Client: The target is S-adenosylmethionine decarboxylase from a viral metagenome: MSVGKHIILDLYDVNNEILQSINTSTLYIFNDFIDHILKTANIHLLSKNIHFFDFNHENKKIDGAFTALYLLSESHLSIHTWPEKRYIAIDIFTCGNCNVEYIAQRFIDYFEPKNKKLTLLERGKYPK

The starting nanobody, numbered sequentially rather than by an antibody scheme: EVQLVESGGGLVQAGGSLRLSCVASGITLSNYPNAWYRQPPGNERDWVATIFDDITFYADSVKGRFTVSRDNAKNTLYLQMNSLEPEDTATYYCWDGNYNIWGQGTLVTVSS

This is the structural model for those sequences.
Amino acid sequence: MSVGKHIILDLYDVNNEILQSINTSTLYIFNDFIDHILKTANIHLLSKNIHFFDFNHENKKIDGAFTALYLLSESHLSIHTWPEKRYIAIDIFTCGNCNVEYIAQRFIDYFEPKNKKLTLLERGKYPK
Amino acid sequence: EVQLVESGGGLVQAGGSLRLSCVASGITLSNYPNAWYRQPPGNERDWVATIFDDITFYADSVKGRFTVSRDNAKNTLYLQMNSLEPEDTATYYCWDGNYNIWGQGTLVTVSS
């Protein structure tokens, strides 16, 4: 019997107008989106830590470059963005009766990627 | 009105097969994740299978025996269950990941 489900979600060719709209002054809009999808999925958010980078790997000023960790009552949600590559890496791990697929779809709808890679894993099953 | 209606449950002998259907009305299943869950008597609801972007995923306990599929023209999710075991006895629920809604369930009983 598994303890949880884990989605590893890679979003490619995201809508950079959306991604680059996320910065310290507009963070409340993204936070409202996160709060809404977690509440709809009946997932309790305990805390969050979000760090914005002012410069990309080429030392050019850039918006929408951040790393975020959301501590959930039963696991975590993490988001890492590369606006210069139009790429977002997302991990969603929570309880087995929680619908991680719903959350994954909400991120797909939000960022409008042209392509994606998705892996779904059971967690907590005793090894044979 | 939005609803998911499961059907195809019943009594079957161990080693047998059943095909479950979940017909959606008021919503469209295509392009969104859909899943089957099951609740054994007296136990918590367990994940069974997911179809997401036409990719299928299975719980280890059913891998190789169960197949999830979707017919978009009929707006119907299917679960083909082969080589049934008494441990597969449960109420089976259909789930839609666009609206996060559940069906009412269909009972499957596998006798030894």
């Amino acid at each position: 019997m598994s303890v949880g489900k884990h989605i590893i979600l890679d979003l490619y060719d995201v809508n950079n107008e959306i991604l680059q709209s996320i910065n310290t002054s507009t963070l409340y809009i993204f936070n409202d989106f996160i709060d809404h999808i977690l509440k709809t999925a009946n997932i309790h958010l305990l805390s969050k830590n979000i760090h914005f980078f002012d410069f990309n790997h080429e030392n050019k000023k850039i918006d929408g470059a951040f790393t975020a960790l959301y501590l959930l009552s039963e696991s975590h949600l993490s988001i890492h963005t590369w606006p210069e590559k139009r790429y977002i890496a997302i991990d969603i791990f929570t309880c087995g009766n929680c619908n991680v697929e719903y959350i994954a779809q909400r991120f797909i709808d939000y960022f409008e990627p042209k392509n994606k890679k998705l892996t779904l894993l059971e967690r907590g099953k005793y090894p044979k | 009105e939005v609803q998911l209606v499961e059907s195809g449950g019943g009594l079957v002998q161990a080693g047998g097969s059943l095909r479950l259907s979940c017909v959606a009305s008021g919503i469209t299943l295509s392009n969104y994740p859909n899943a089957w869950y099951r609740q054994p008597p007296g136990n918590e609801r367990d994940w069974v299978a997911t179809i997401f972007d036409d990719i299928t995923f299975y719980a280890d306990s059913v891998k190789g025996r169960f197949t999830v599929s979707r017919d978009n023209a009929k707006n119907t999710l299917y679960l083909q269950m082969n080589s049934l075991e008494p441990e597969d006895t449960a109420t089976y629920y259909c789930w839609d990941g666009n609206y996060n809604i559940w069906g009412q369930g269909t009972l499957v009983t596998v006798s030894s």

Consultant: All structures and outcomes here are computed predictions, with no experimental confirmation.

Client: Does the first step, P33S/G97L/N98D, make the nanobody bind more tightly or more loosely?

Consultant: Far more loosely, by prediction, so the starting design remains the baseline. There, binder Pro33 rests against target Glu101 and Gln105, Gly97 grazes target Tyr102 and Arg106, and Asn98 hydrogen-bonds to that arginine. The variant has no reliable placement. Leucine may crowd the target helix, but any of the mutations could be responsible.

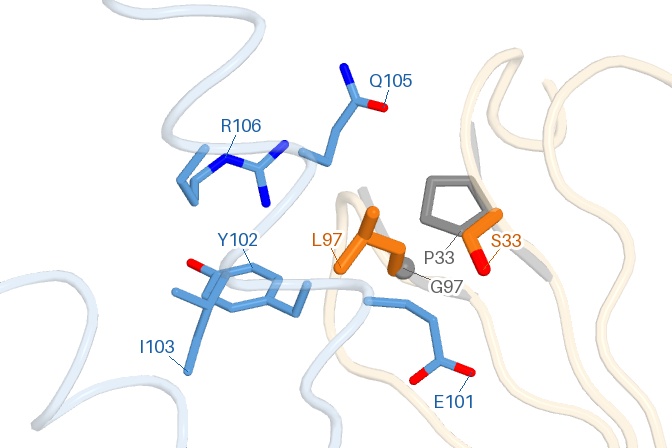
G97L and P33S overlaid on the earlier pose near target Glu101, Tyr102, Gln105 and Arg106, with old side chains gray, new ones orange and target residues blue. Dashes in these pictures mark polar contacts in a single prediction; only those that persist from model to model count as bonds in the text.

Client: Would Y32F/D53N/F57N be a gain or a loss?

Consultant: A large predicted loss, with no dependable complex. In the baseline, binder Tyr32 touches target Gln105, Asp53 forms a salt bridge with target Lys116, and Phe57 covers the target strand at Leu118, Thr119 and Leu120. The asparagines remove both a charge and a hydrophobic ring, and either could matter.

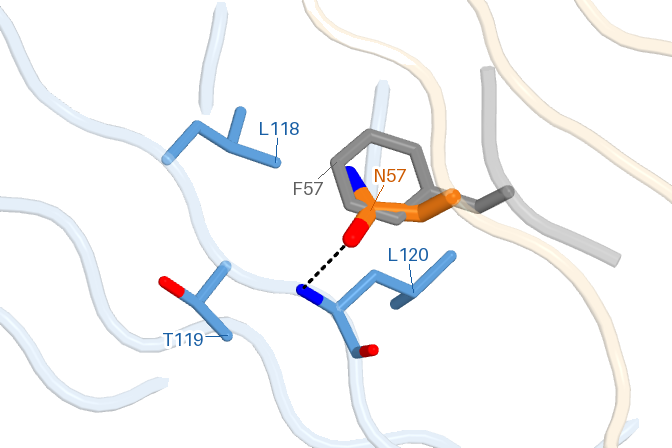
F57N beside target Leu118, Thr119 and Leu120.

Client: Does N31D/T50E/D53E cost us anything in binding?

Consultant: Yes, much of the predicted binding goes, and the pose becomes uncertain. Binder Thr50 normally hydrogen-bonds to target Glu101 and touches Leu120, so a glutamate there plausibly puts like charges together. Binder Asn31 only brushes target Gln105, while D53E keeps the charge facing target Lys116 but lengthens its reach.

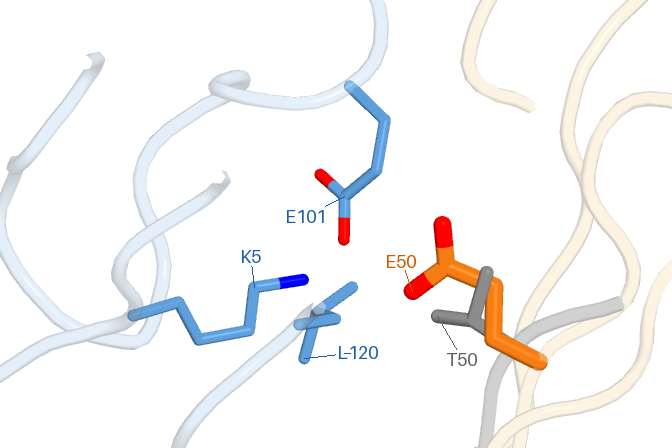
T50E among target Lys5, Glu101 and Leu120.

Client: Say whether F52I/Y99L hurts or helps.

Consultant: It hurts modelled binding. Binder Phe52 spans target Glu101, Ala104, Gln105, Ile108 and Leu118, whereas the smaller isoleucine reaches only Leu118. Binder Asp53 also stops packing against target Lys116. Binder position 99 makes no lasting contact either way, so the missing ring is the likelier cause.

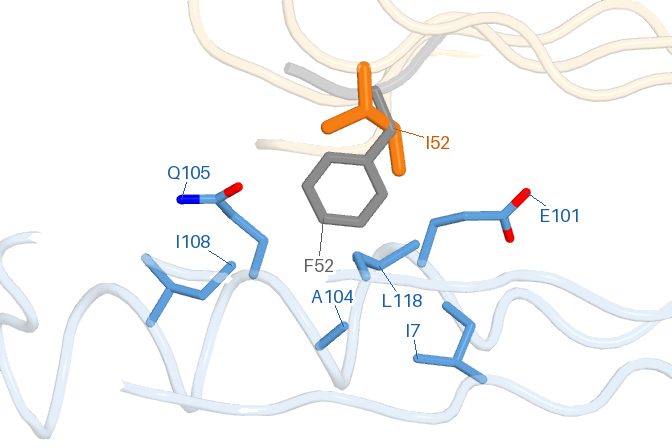
F52I with target Glu101, Ala104, Gln105, Ile108 and Leu118.

Client: Does Y32I/F57G make this a better binder?

Consultant: No, it is predicted to be far worse, with no settled binding mode. Isoleucine replaces the binder ring touching target Gln105, and glycine leaves no side chain to cover target Leu118 through Leu120. Uncovering those leucines probably contributes.

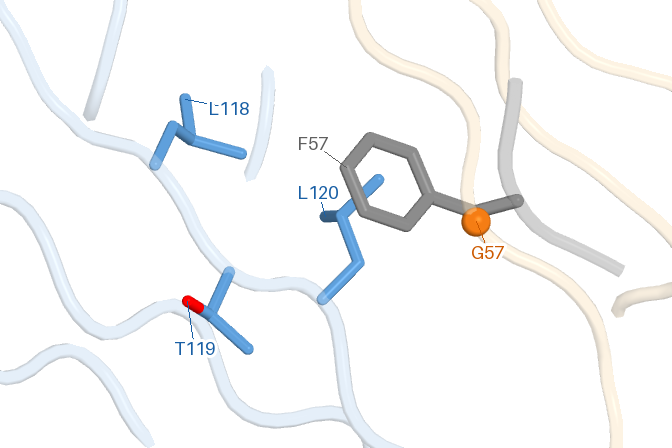
F57G opposite target Leu118, Thr119 and Leu120.

Client: Is binding tighter or looser with P33L/A59P/Y99E?

Consultant: Tighter in the prediction, and this becomes the baseline. Binder Leu33 keeps proline's contacts with target Glu101 and Gln105, reaches Ala104 and Leu118, and adds a backbone hydrogen bond to Gln105. It appears to fill hydrophobic space between helix and strand, while binder Phe52 gives up target Glu101, Ala104 and Gln105.

Elsewhere, binder Tyr37 gains packing and a hydrogen bond with target Glu101, and binder Glu44 hydrogen-bonds to target Asn97. Binder position 59 still just skims target Glu122, and 99 has no steady partner. Leu33 is thus the likeliest contributor, though it is not isolated.

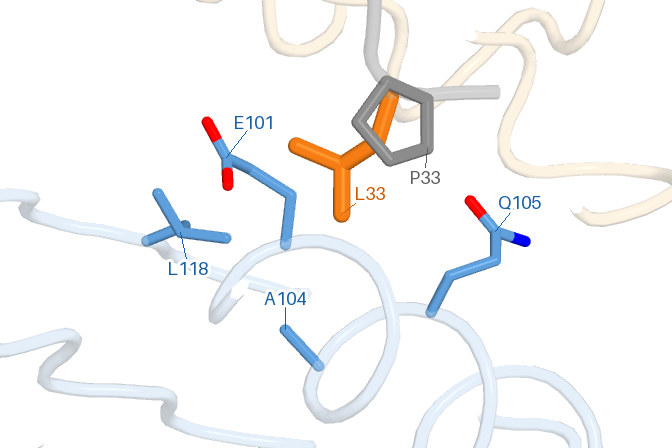
P33L with target Glu101, Ala104, Gln105 and Leu118.

Client: Is T50S/F57L a gain or a loss from there?

Consultant: A large computed loss, leaving no trustworthy pose. Serine keeps the hydroxyl that binder Thr50 offers target Glu101, but lacks its methyl group. Leucine stays hydrophobic, but lacks the flat face that binder Phe57 lays on the target strand. Both original residues touch target Leu120, so shape may matter there.

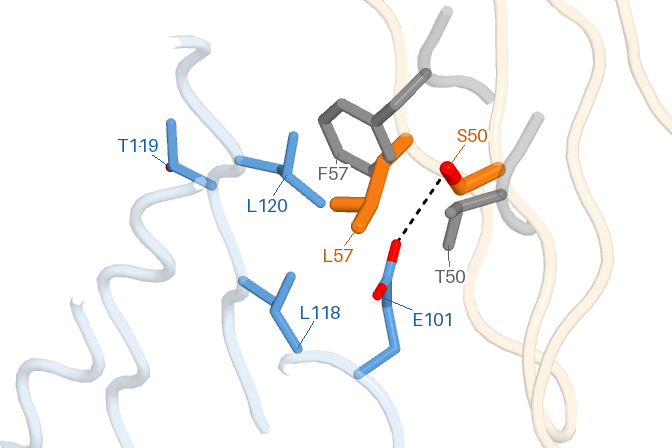
F57L and T50S near target Glu101, Leu118, Thr119 and Leu120.

Client: Does L33P/P59A/N100D cost us anything?

Consultant: Yes, predicted binding drops. Back as proline, binder residue 33 loses target Ala104, Leu118 and the backbone bond to Gln105. Binder Tyr37 and Trp47 lose their hydrogen bonds to target Glu101. Binder Asp100 trades packing against target Tyr102 for a hydrogen bond to Asn99. This fits a useful role for Leu33, although the aspartate could share the blame.

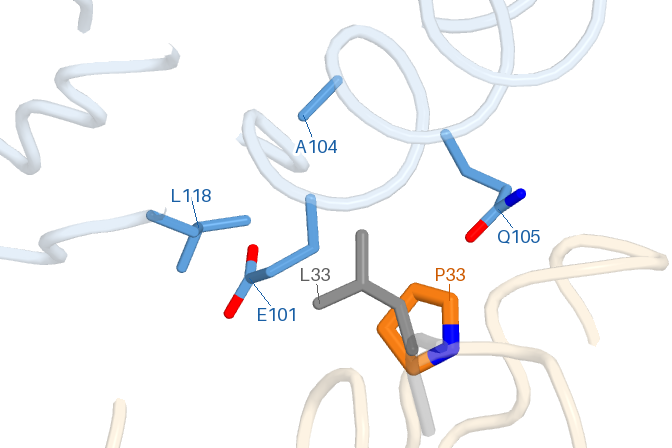
L33P with target Glu101, Ala104, Gln105 and Leu118.

Client: Does S30N/G97K hurt or help?

Consultant: It hurts badly in the prediction, and no clear complex emerges. Binder Ser30 has no steady target contact, while the backbone of Gly97 hydrogen-bonds to target Arg106 in this baseline. Suspicion therefore falls on lysine, which adds bulk beside the helix and positive charge near that arginine.

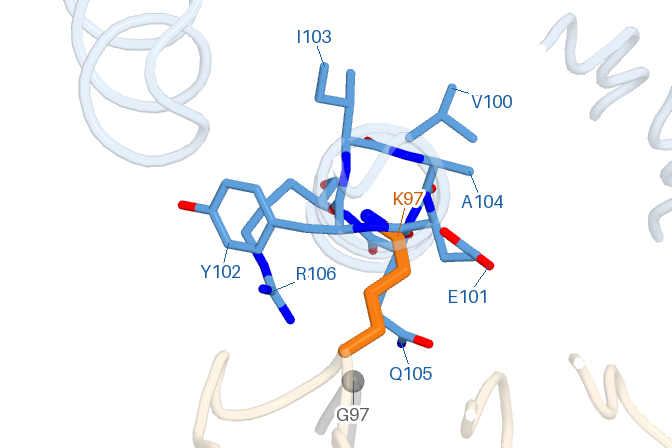
G97K overlaid on the earlier pose, alongside target Val100 through Arg106.

Client: Does F57W/G97I make a better binder?

Consultant: No, a far worse one is expected, without a credible pose. Tryptophan enlarges the binder ring lying on target Leu118 through Leu120, and isoleucine puts a branched side chain where glycine approaches target Arg106. Either might overfill its space.

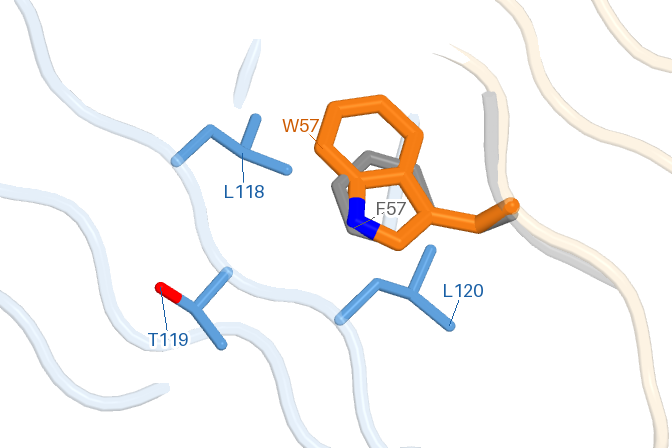
F57W beside target Leu118, Thr119 and Leu120.

Client: Does the L33Q/G97F/N100D variant bind more tightly or more loosely?

Consultant: Much more loosely, as modelled, and its placement is unresolved. Glutamine brings a polar group where binder Leu33 meets target Ala104 and Leu118. Phenylalanine adds bulk near target Arg106, and aspartate adds charge near target Tyr102. Their effects cannot be separated.

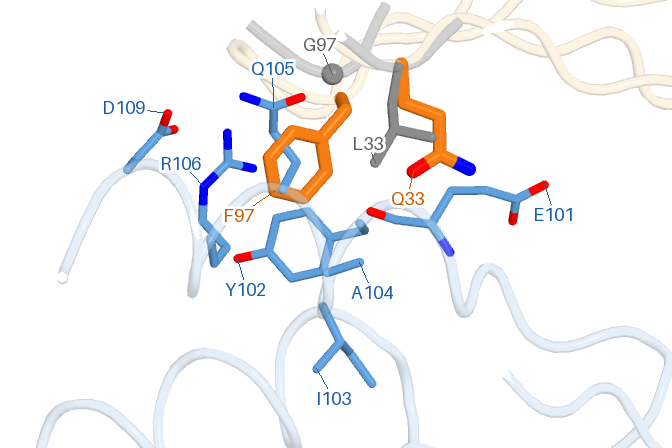
L33Q and G97F overlaid on the earlier pose near target Tyr102, Ala104, Gln105 and Arg106.

Client: Would Y32R/W95G be a gain or a loss?

Consultant: A large predicted loss. Binder Tyr32 lies against target Gln105, Ile108 and Lys116 in the baseline; arginine keeps only Gln105 and adds a salt bridge to Asp109. Glycine removes the broad contact of binder Trp95 with target Asn99, Glu101 and Tyr102. The new charge pair apparently cannot repay the lost aromatic packing.

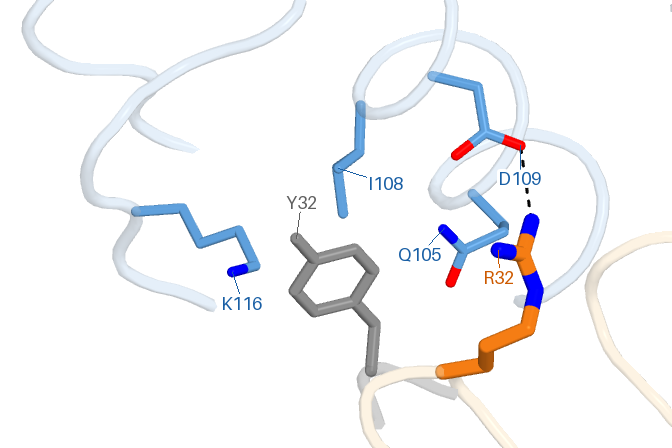
Y32R with target Gln105, Ile108, Asp109 and Lys116.

Client: Is there a binding cost to Y32F/F52L/G97N?

Consultant: Yes, a heavy one is predicted, with no convincing arrangement. The binder loses the Tyr32 hydroxyl, the Phe52 ring now lying along target Lys116, Lys117 and Leu118, and the glycine near target Arg106. Crowding at binder position 97 is again plausible but unproven.

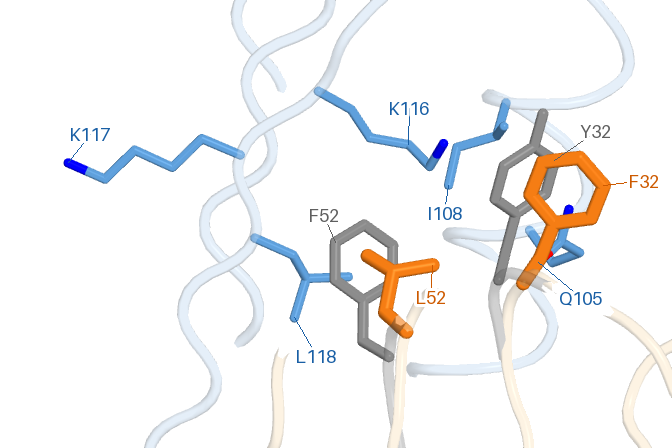
F52L and Y32F near target Gln105, Ile108 and Lys116 through Leu118.

Client: Say whether L33Y/F57K hurts or helps.

Consultant: It greatly hurts computed binding, and the pose is in doubt. Tyrosine may be too large for the space binder Leu33 fills by target Ala104, while lysine replaces the ring over target Leu118 and Leu120 with a flexible, charged chain.

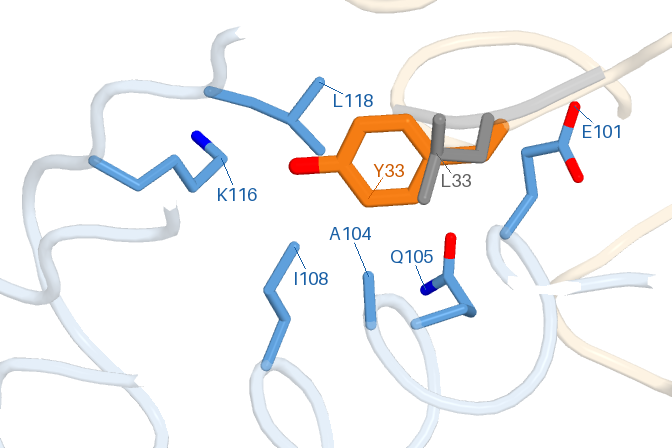
L33Y overlaid on the earlier pose near target Glu101, Ala104, Gln105 and Leu118.

Client: Does Y32M/W95S improve the binder?

Consultant: No, it is predicted to be worse. Binder Met32 holds target Gln105 but loses Ile108 and Lys116. Binder Ser95 scarcely reaches target Asn99, giving up tryptophan's contacts with Glu101 and Tyr102. Binder Ala35 and Tyr37 gain contacts, apparently not enough to replace the rings.

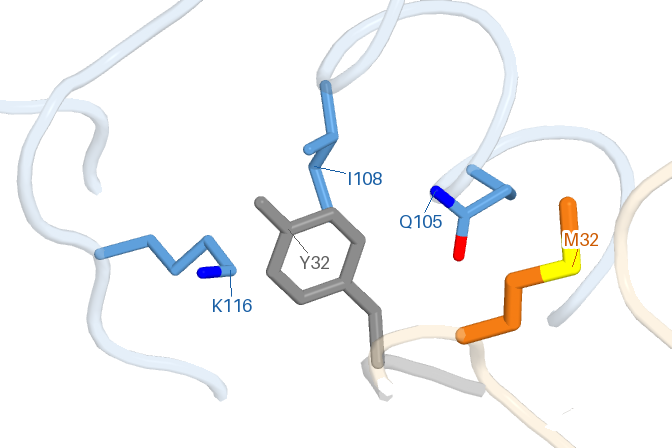
Y32M with target Gln105, Ile108 and Lys116.

Client: Is binding tighter or looser with S30E/N100F?

Consultant: Tighter, by prediction, and both mutations are kept. Binder Asn100 touches only target Tyr102, whereas phenylalanine extends across Tyr102, Gln105 and Arg106. Binder Phe52 regains target Ile108, although binder Gly97 loses its backbone bond to target Arg106. Binder position 30 has no steady contact before or after, so the ring's wider coverage of the helix is the likelier explanation.

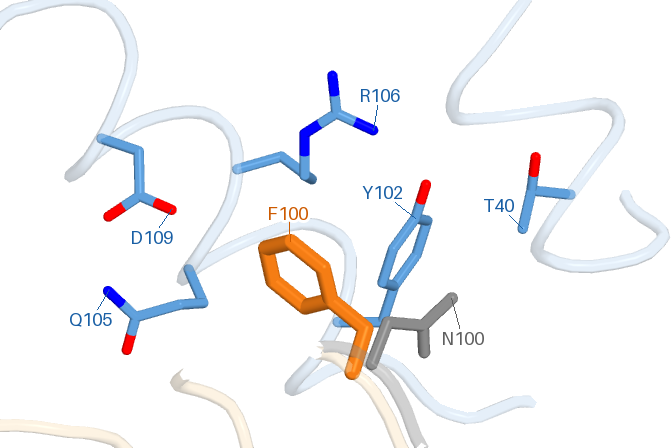
N100F with target Thr40, Tyr102, Gln105, Arg106 and Asp109.

Client: Which design is best overall?

Consultant: The one carrying S30E/P33L/A59P/Y99E/N100F, with a confidently modelled interface and far better predicted binding than the start: EVQLVESGGGLVQAGGSLRLSCVASGITLENYLNAWYRQPPGNERDWVATIFDDITFYPDSVKGRFTVSRDNAKNTLYLQMNSLEPEDTATYYCWDGNEFIWGQGTLVTVSS

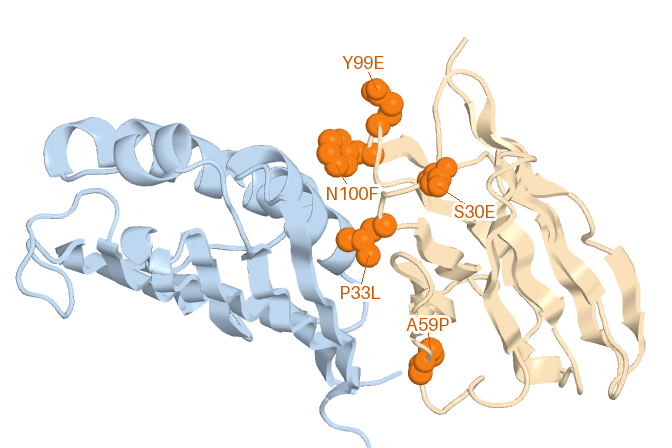
The whole final complex, with the target pale blue, the binder pale orange and side chains that differ from the start as orange spheres.

Client: What does this target want from a binder?

Consultant: The predictions favor hydrophobic coverage of its helix and neighboring strand. On the binder, that means leucine at 33 between target Ala104 and Leu118, Trp95 and Phe100 around target Tyr102, Tyr32 against target Gln105, and Phe52 and Phe57 along the strand. They also favor hydrogen-bond donors around target Glu101, supplied by binder Tyr37, Trp47 and Thr50, and glycine at binder position 97, perhaps for its small size or backbone freedom.

They disfavor variants that put an acid at binder position 50, shrink 52 or 95, or place glutamine or tyrosine at 33. Every variant replacing Phe57 or Gly97 fares far worse. Since mutations always come in combination, these preferences are inferences, but they point toward keeping those two residues and the donors around target Glu101, while extending nonpolar contact from binder positions 33 and 100.